# Designing a minibinder for a Hymenobacter HPt domain-containing protein

The target is an HPt domain-containing protein from Hymenobacter.

Target sequence: MKQPNAPQSGADLLAGTVHALQGGLTSLPLSTAHTNIDTWQETLQQSGIPELQDIDRELGNLQSLLSDANGIDGEAVGQSLDILGTQTLQAAAHATPDAQTALRALGDLLLQHGAKLK

Starting minibinder: SAFAELFRDIFKIMGLEEYADDFVKDFEELKEENGSSPERKELIREFIRNGLTQLLASAIVYQFLN

Structure prediction before any mutation:
Amino acid sequence: MKQPNAPQSGADLLAGTVHALQGGLTSLPLSTAHTNIDTWQETLQQSGIPELQDIDRELGNLQSLLSDANGIDGEAVGQSLDILGTQTLQAAAHATPDAQTALRALGDLLLQHGAKLK
Amino acid sequence: SAFAELFRDIFKIMGLEEYADDFVKDFEELKEENGSSPERKELIREFIRNGLTQLLASAIVYQFLN
Repeated sequence: MKQPNAPQSGADLLAGTVHALQGGLTSLPLSTAHTNIDTWQETLQQSGIPELQDIDRELGNLQSLLSDANGIDGEAVGQSLDILGTQTLQAAAHATPDAQTALRALGDLLLQHGAKLK
Repeated sequence: SAFAELFRDIFKIMGLEEYADDFVKDFEELKEENGSSPERKELIREFIRNGLTQLLASAIVYQFLN
């Protein structure tokens, strides 16, 4: 019976992400980085969209690859971007026409950058 | 760099290109790791790791919520 939790609007999520990124890199309050991950995890988990569960899992894998203290493995990150790109293109089939255009552009972008990294 | 271009392209897709140049500049400077304390470097690294995944997640979810 449980519907997906009512997520915040996309504009609120995007504004929060932009705000965190703007503030975090050059005048870093040291706590900002930790709160950003909790925000996107809640948003994906609360979406209730099955394709986003697959994307959430792969984003978790990407985050793990980027956490390697010895450096970032570009080939592995590129493979993860390929998977995310494919998942995003698959998810686009379930979106409104305007969202579908943007999701296809994003999926293609991820495949292009995945290829560059490998 | 490939990460910098990825960040830029995601910002462009989201209609936020005005933020992309400053972010890319700051991201490239952080990758050079000039002069920062070890604690700041680790927090910046964590922010870059989480920032990429957060931006991708937001970009994807935004399309379904709009």

Every structure and outcome here is computed, and none comes from measurement.

## E5Y and F64H

Do E to Y at position 5 and F to H at position 64 make a better, worse or equivalent binder? A far worse one, by prediction. The binder's E5 only grazes target H113, while its F64 sits among target L52, A91, A95 and L103. The variant has no reliable pose. Polar histidine may suit that greasy pocket poorly, though either mutation could be responsible.

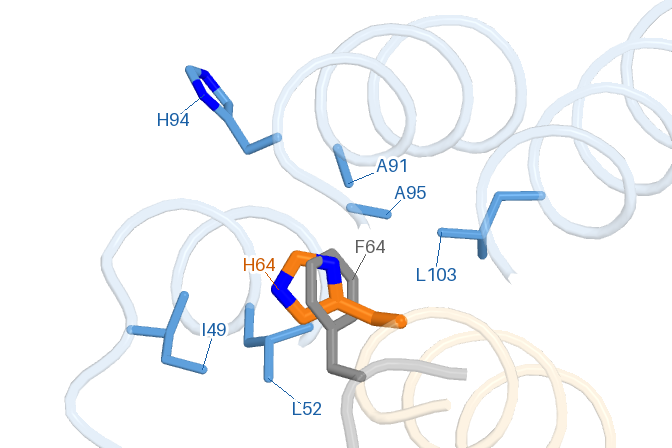
F64H near target L52, A91, A95 and L103, with the old side chain gray, the new one orange and target residues blue. In every panel, a dashed line is a polar contact in that particular model; the discussion ignores those that don't recur across predictions.

## A57L

Is A to L at position 57 a gain or a loss for binding? A predicted gain. In the binder's third helix, alanine reaches only target W40, whereas leucine also meets I37, Q41 and L59. It probably fills spare, largely hydrophobic space. This variant becomes the parent sequence, on which the next mutations are made.

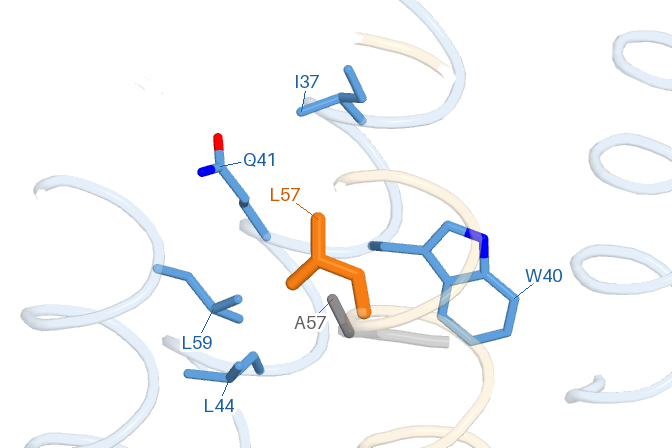
A57L beside target I37, W40, Q41 and L59.

## Q54S

Does Q to S at position 54 weaken or strengthen binding? Neither; predicted binding holds about steady. Glutamine lies against target T17, A33, N36 and I37 and hydrogen bonds to N36, while serine keeps only I37. Those extra contacts seem to add little overall. The parent sequence retains Q54.

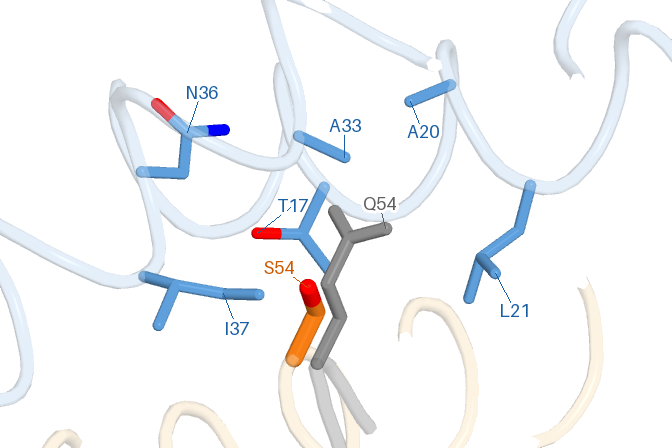
Q54S with target T17, A33, N36 and I37.

## D9Y

Is the binder better, worse or equivalent with D to Y at position 9? Much worse, as modelled. From the first helix, aspartate touches target L109 and hydrogen bonds to H113. Tyrosine leaves the complex without a dependable pose, perhaps because its bulky ring cannot reproduce that short polar link. D9 stays.

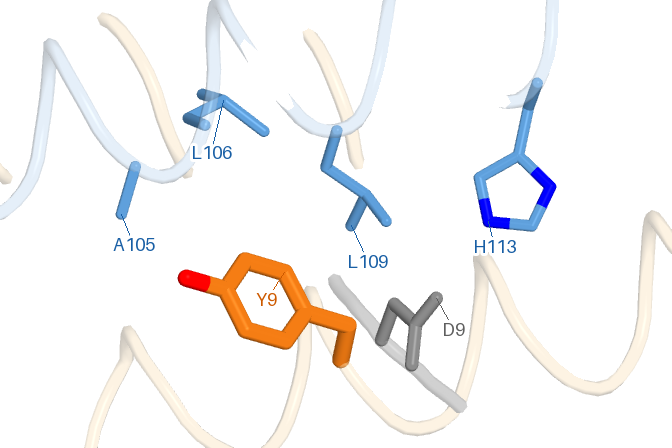
D9Y near target L109 and H113.

## L6A

Would you call L to A at position 6 a gain or a loss? A large predicted loss. Leucine rests on target H113, one helical turn from the binder's D9. With alanine, no convincing pose emerges. Leucine's bulk may help seat the first helix, and it is kept.

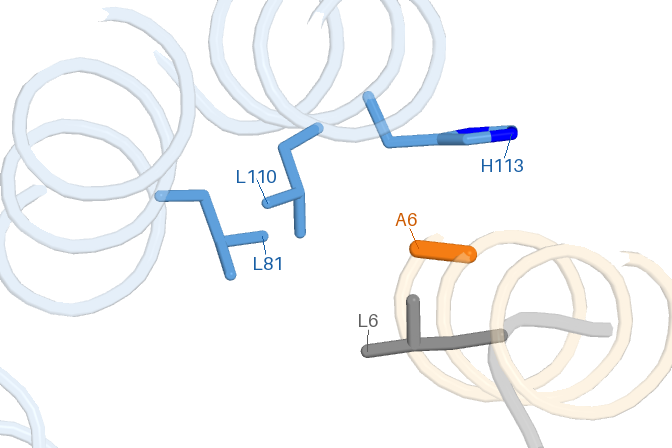
L6A with target L81, L110 and H113.

## E39Y

Does E to Y at position 39 weaken or strengthen binding? It strengthens computed binding. Neither side chain makes a lasting target contact. Farther along the third helix, the binder's R45 gains a hydrogen bond to the backbone of target D68 and a contact with A69. The effect may be indirect, and the contacts do not reveal its cause. Y39 joins L57 in the parent sequence.

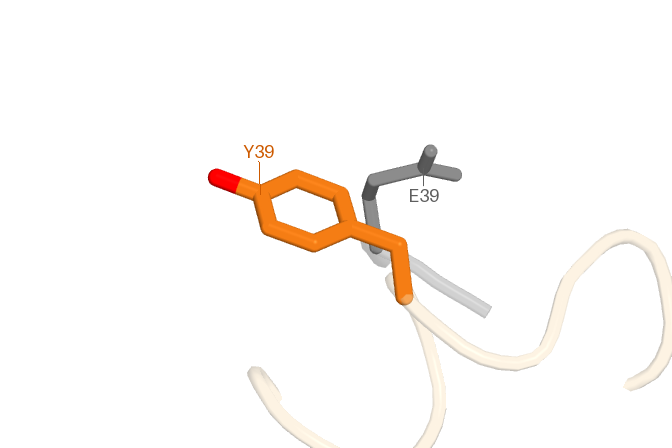
E39Y, with no target residue close enough to be drawn.

## F11Q and Y62F

Take F to Q at position 11 with Y to F at position 62: better, worse or equivalent? Far worse, the prediction says. The binder's F11 leans on target L21, which glutamine scarcely reaches. Its Y62 meets target G10, L14 and W40, while phenylalanine keeps only L14. Both sites lose packing, so neither can take sole blame, and both mutations are dropped.

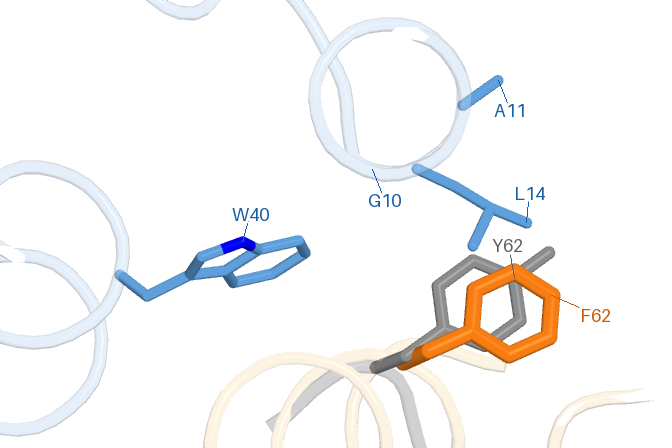
Y62F beside target G10, L14 and W40.

## V61S

Does V to S at position 61 look like a gain or a loss? A heavy loss in predicted binding. Valine nestles against target W40, T43 and L44, but serine touches only W40. A small polar side chain probably leaves this hydrophobic patch underfilled, so the parent sequence keeps valine.

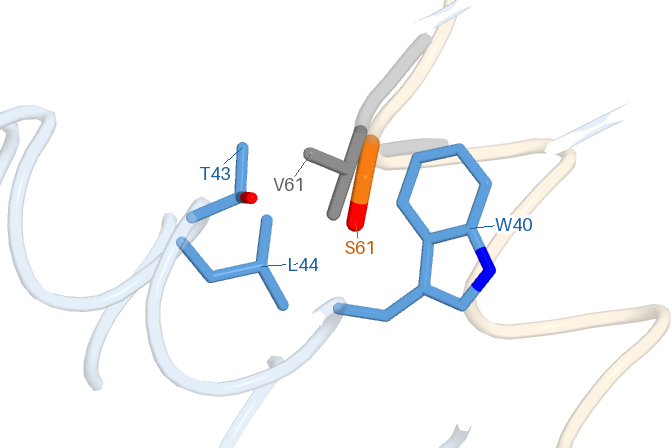
V61S with target W40, T43 and L44.

## A2S and D26Q

Do A to S at position 2 and D to Q at position 26 weaken or strengthen binding? They are predicted to strengthen it. Serine, like alanine, only brushes target H113 and L117. In the second helix, aspartate barely reaches target G24, whereas glutamine hydrogen bonds to the backbone of target L21 and L25.

Glutamine is longer and, unlike aspartate, can donate hydrogen bonds, which offers a plausible explanation. Neither mutation is tested alone, however, and both enter the parent sequence.

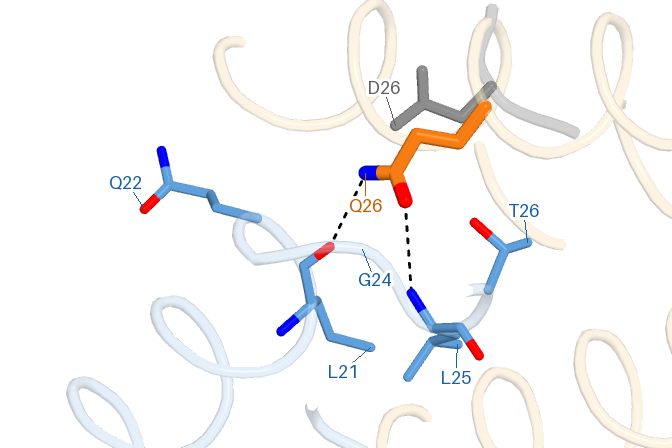
D26Q near target L21, G24 and L25.

## L16R and S58N

Better, worse or equivalent: L to R at position 16 plus S to N at position 58? Worse, as computed. Position 16 trades leucine's contact with target V18 for arginine's with L14. At position 58, serine touches target W40, while asparagine meets L14 and hydrogen bonds to T17. The binder's Q26 also loses both backbone bonds. Either mutation might disturb the fit, and neither is kept.

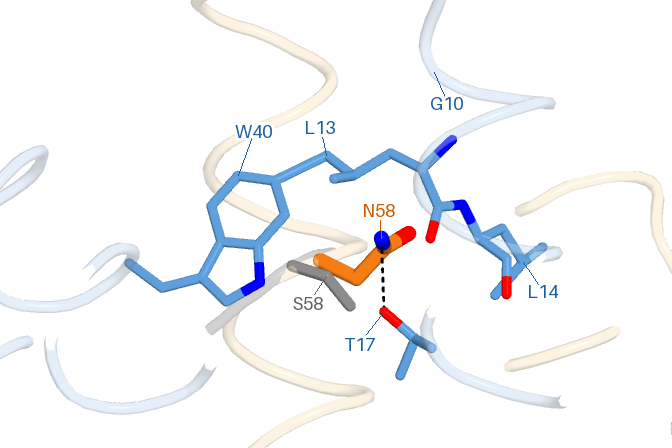
S58N with target L14, T17 and W40.

## L6T

Is L to T at position 6 a gain or a loss? A large loss in the model. Threonine keeps leucine's contact with target H113 and adds a hydrogen bond to it, but the binder's Q26 loses its backbone bonds. Together with the alanine result, this suggests that position 6 needs leucine's longer hydrophobic side chain. L6 remains.

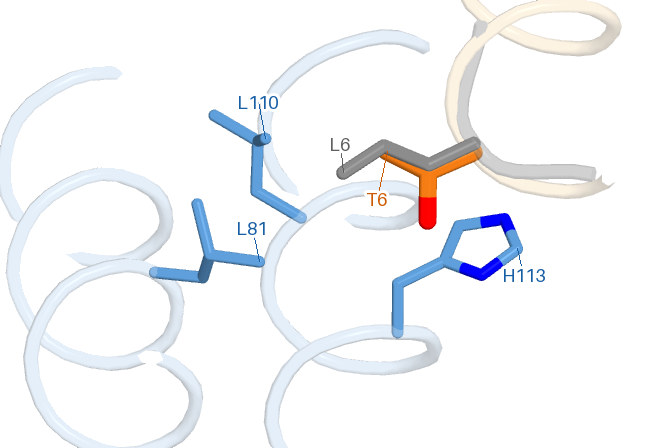
L6T beside target L81, L110 and H113.

## S58F

Does S to F at position 58 weaken or strengthen binding? It weakens predicted binding. Phenylalanine adds target L13 and L14 to serine's contact with W40. Meanwhile, the binder's L16 leaves target V18 and its Q26 loses both backbone bonds. The ring may nudge the second helix out of place, and the smaller serine is retained.

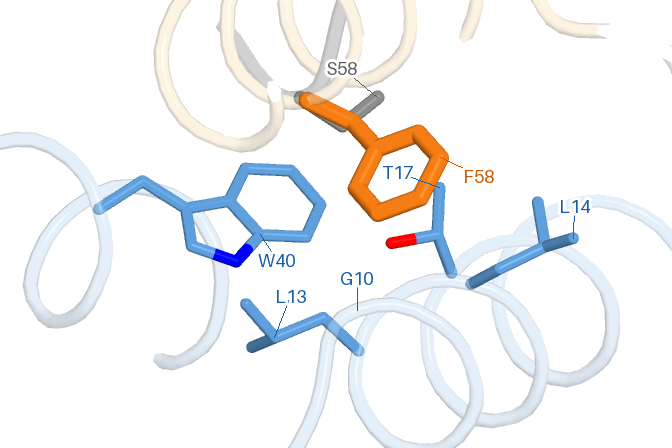
S58F among target L13, L14 and W40.

## R49K and L56K

How do R to K at position 49 and L to K at position 56 compare with the parent sequence? They are predicted to be far worse. The binder's R49 lies along target Q63, L66 and S67, hydrogen bonding to S67, and its L56 meets target L59 and L110. The variant finds no trustworthy pose. Burying a charge between leucines is probably costly, though losing arginine could also matter. Both mutations are discarded.

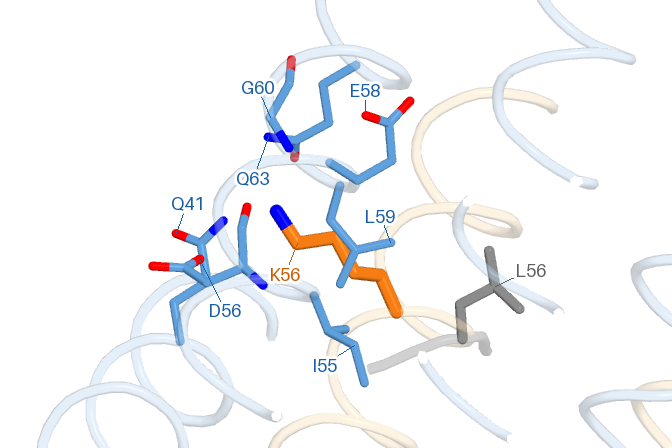
L56K laid onto the parent sequence's pose, near target I55, L59 and Q63.

## F47N

Would F to N at position 47 be a gain or a loss? A steep computed loss. Phenylalanine covers target loop residues L25 and T26. Asparagine still touches L25 and hydrogen bonds to its backbone, but gives up T26. The binder's D22 also forms new bonds to this loop, yet these apparently cannot replace the ring's broad nonpolar surface. F47 stays.

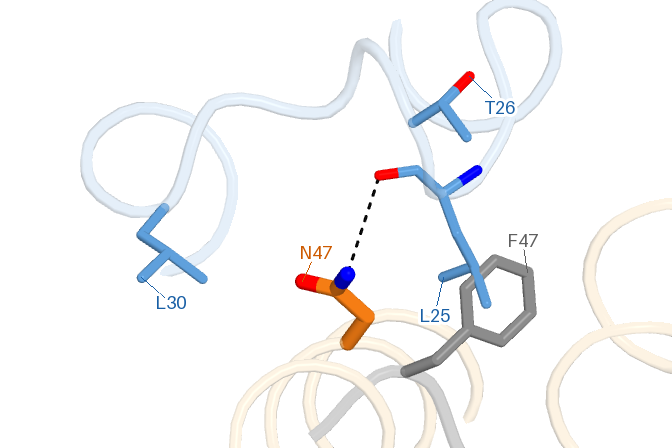
F47N by target L25, T26 and L30.

## A59F

Does A to F at position 59 weaken or strengthen binding? The prediction is that it weakens it. Alanine hardly touches target L103 and L106, while phenylalanine presses against A102 and L106. Elsewhere, the binder's F11 loses target L21 and its Q26 loses both backbone bonds. There may be too little room for a ring, and alanine is kept.

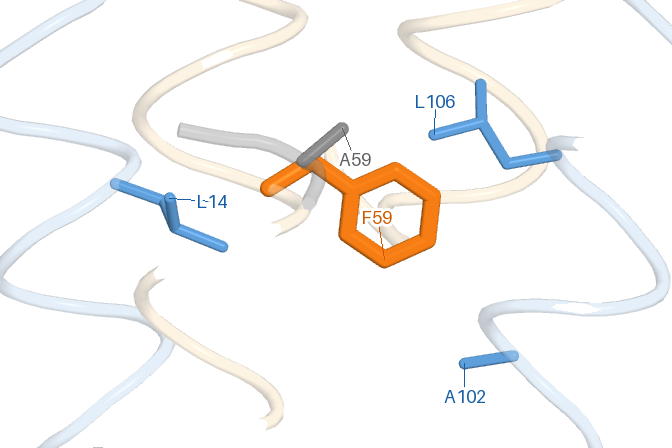
A59F with target L14, A102 and L106.

## L55I

Is L to I at position 55 better, worse or equivalent? Much worse, by prediction. Both side chains contact target L21, so the local contacts do not explain the drop. The binder's F11 and Q26 lose their links to that leucine, hinting that isoleucine's branch near the backbone upsets the surrounding packing. L55 remains.

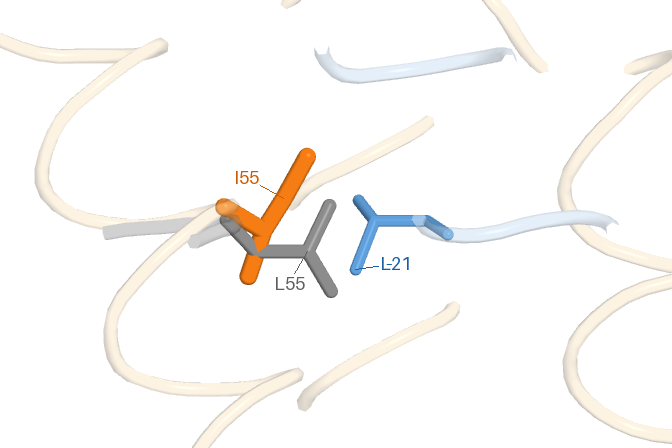
L55I next to target L21.

## Q26I and Y62F

Are Q to I at position 26 and Y to F at position 62 a gain or a loss? A major predicted loss. An isoleucine side chain cannot make glutamine's bonds to the backbone of target L21 and L25. Phenylalanine removes the hydroxyl from a ring lying against target G10, L14 and W40. No reliable pose results, and the pair is dropped. Both variants containing Y62F fare badly, but each carries another mutation.

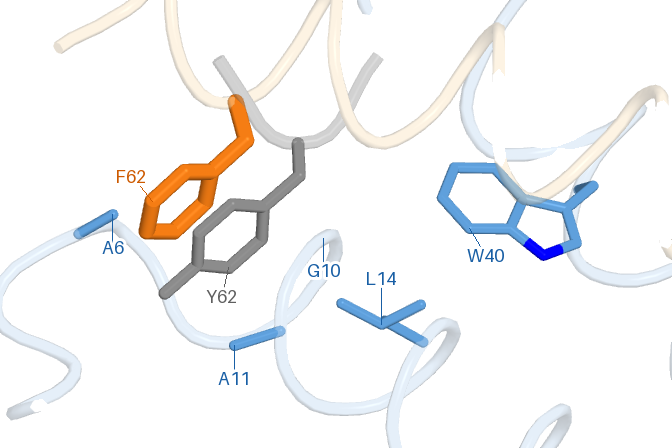
Y62F near target G10, A11, L14 and W40.

## V61D

Does V to D at position 61 weaken or strengthen binding? It greatly weakens modelled binding. The pose shifts, and instead of valine's seat on target W40, T43 and L44, aspartate only skims H94, A95 and T96. As with serine, the patch seems to disfavor a polar replacement, so V61 stays.

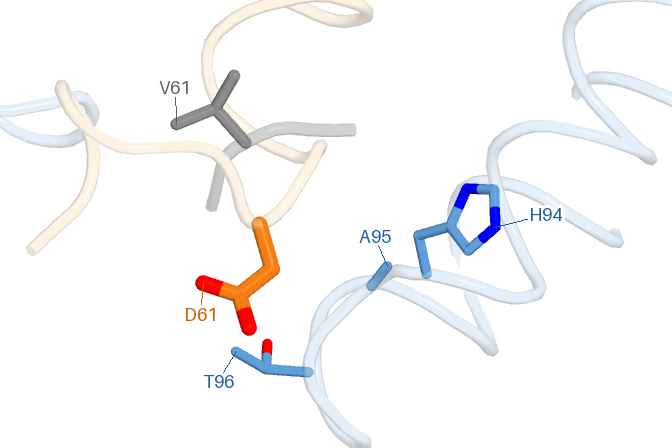
V61D near target H94, A95 and T96, with the old binder laid onto the new pose.

## F23K and F64Y

Do F to K at position 23 and F to Y at position 64 give a better, worse or equivalent binder? A far worse one, as computed. The binder's F23 rests on target L21 and L25. Lysine gives up L25 and hydrogen bonds to the backbone of target L21, Q22 and G23, while the binder's Q26 loses its own bonds. Tyrosine keeps phenylalanine's contacts with target I49, L52, A91, A95 and L103, but brings a hydroxyl to that nonpolar pocket. Either could be costly, and neither is kept.

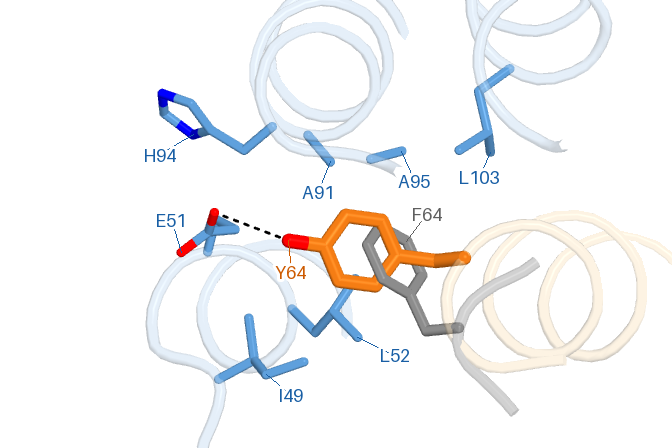
F64Y among target I49, L52, A91, A95 and L103.

## What this target wants from a binder

The best design carries A2S, D26Q, E39Y and A57L. It is predicted to bind far better than the start, with a confidently modelled interface.

Final sequence: SSFAELFRDIFKIMGLEEYADDFVKQFEELKEENGSSPYRKELIREFIRNGLTQLLLSAIVYQFLN

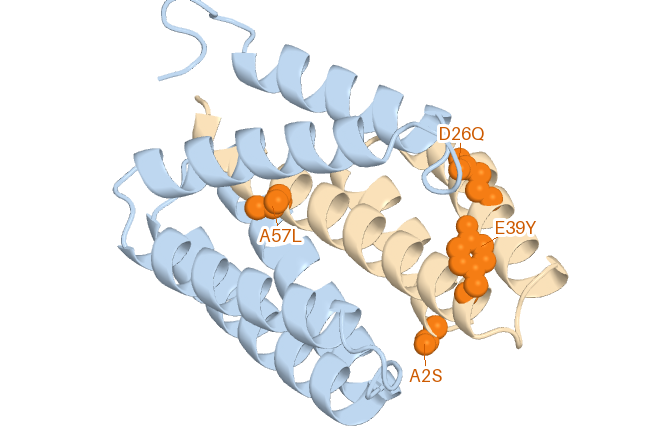
The final complex, with the target pale blue, the binder pale orange and side chains that differ from the start as orange spheres.

The predictions favor well-fitted hydrophobic side chains along the binder's third helix: F47 on the target's L25 loop, L55 on target L21, and L57 and V61 around target W40. The binder's L56, Y62 and F64 look worth keeping too, as do F11, L16, F23 and R49, although all are changed only in pairs.

On the first helix, the predictions favor leucine at position 6 and aspartate at position 9, both against target H113. On the second, they favor glutamine at position 26, bonded to the target backbone, with the caveat that it arrives alongside S2. Those bonds vanish in many weaker variants, including some mutated far away. Y39 appears to help without steady target contact, and position 54 tolerates serine.

The changes to avoid, by these predictions, are large rings at positions 9, 58 and 59, smaller side chains at 6, polar ones at 47 and 61, and isoleucine at 55. An added contact or hydrogen bond is often outweighed when the rest of the modelled interface loses its fit.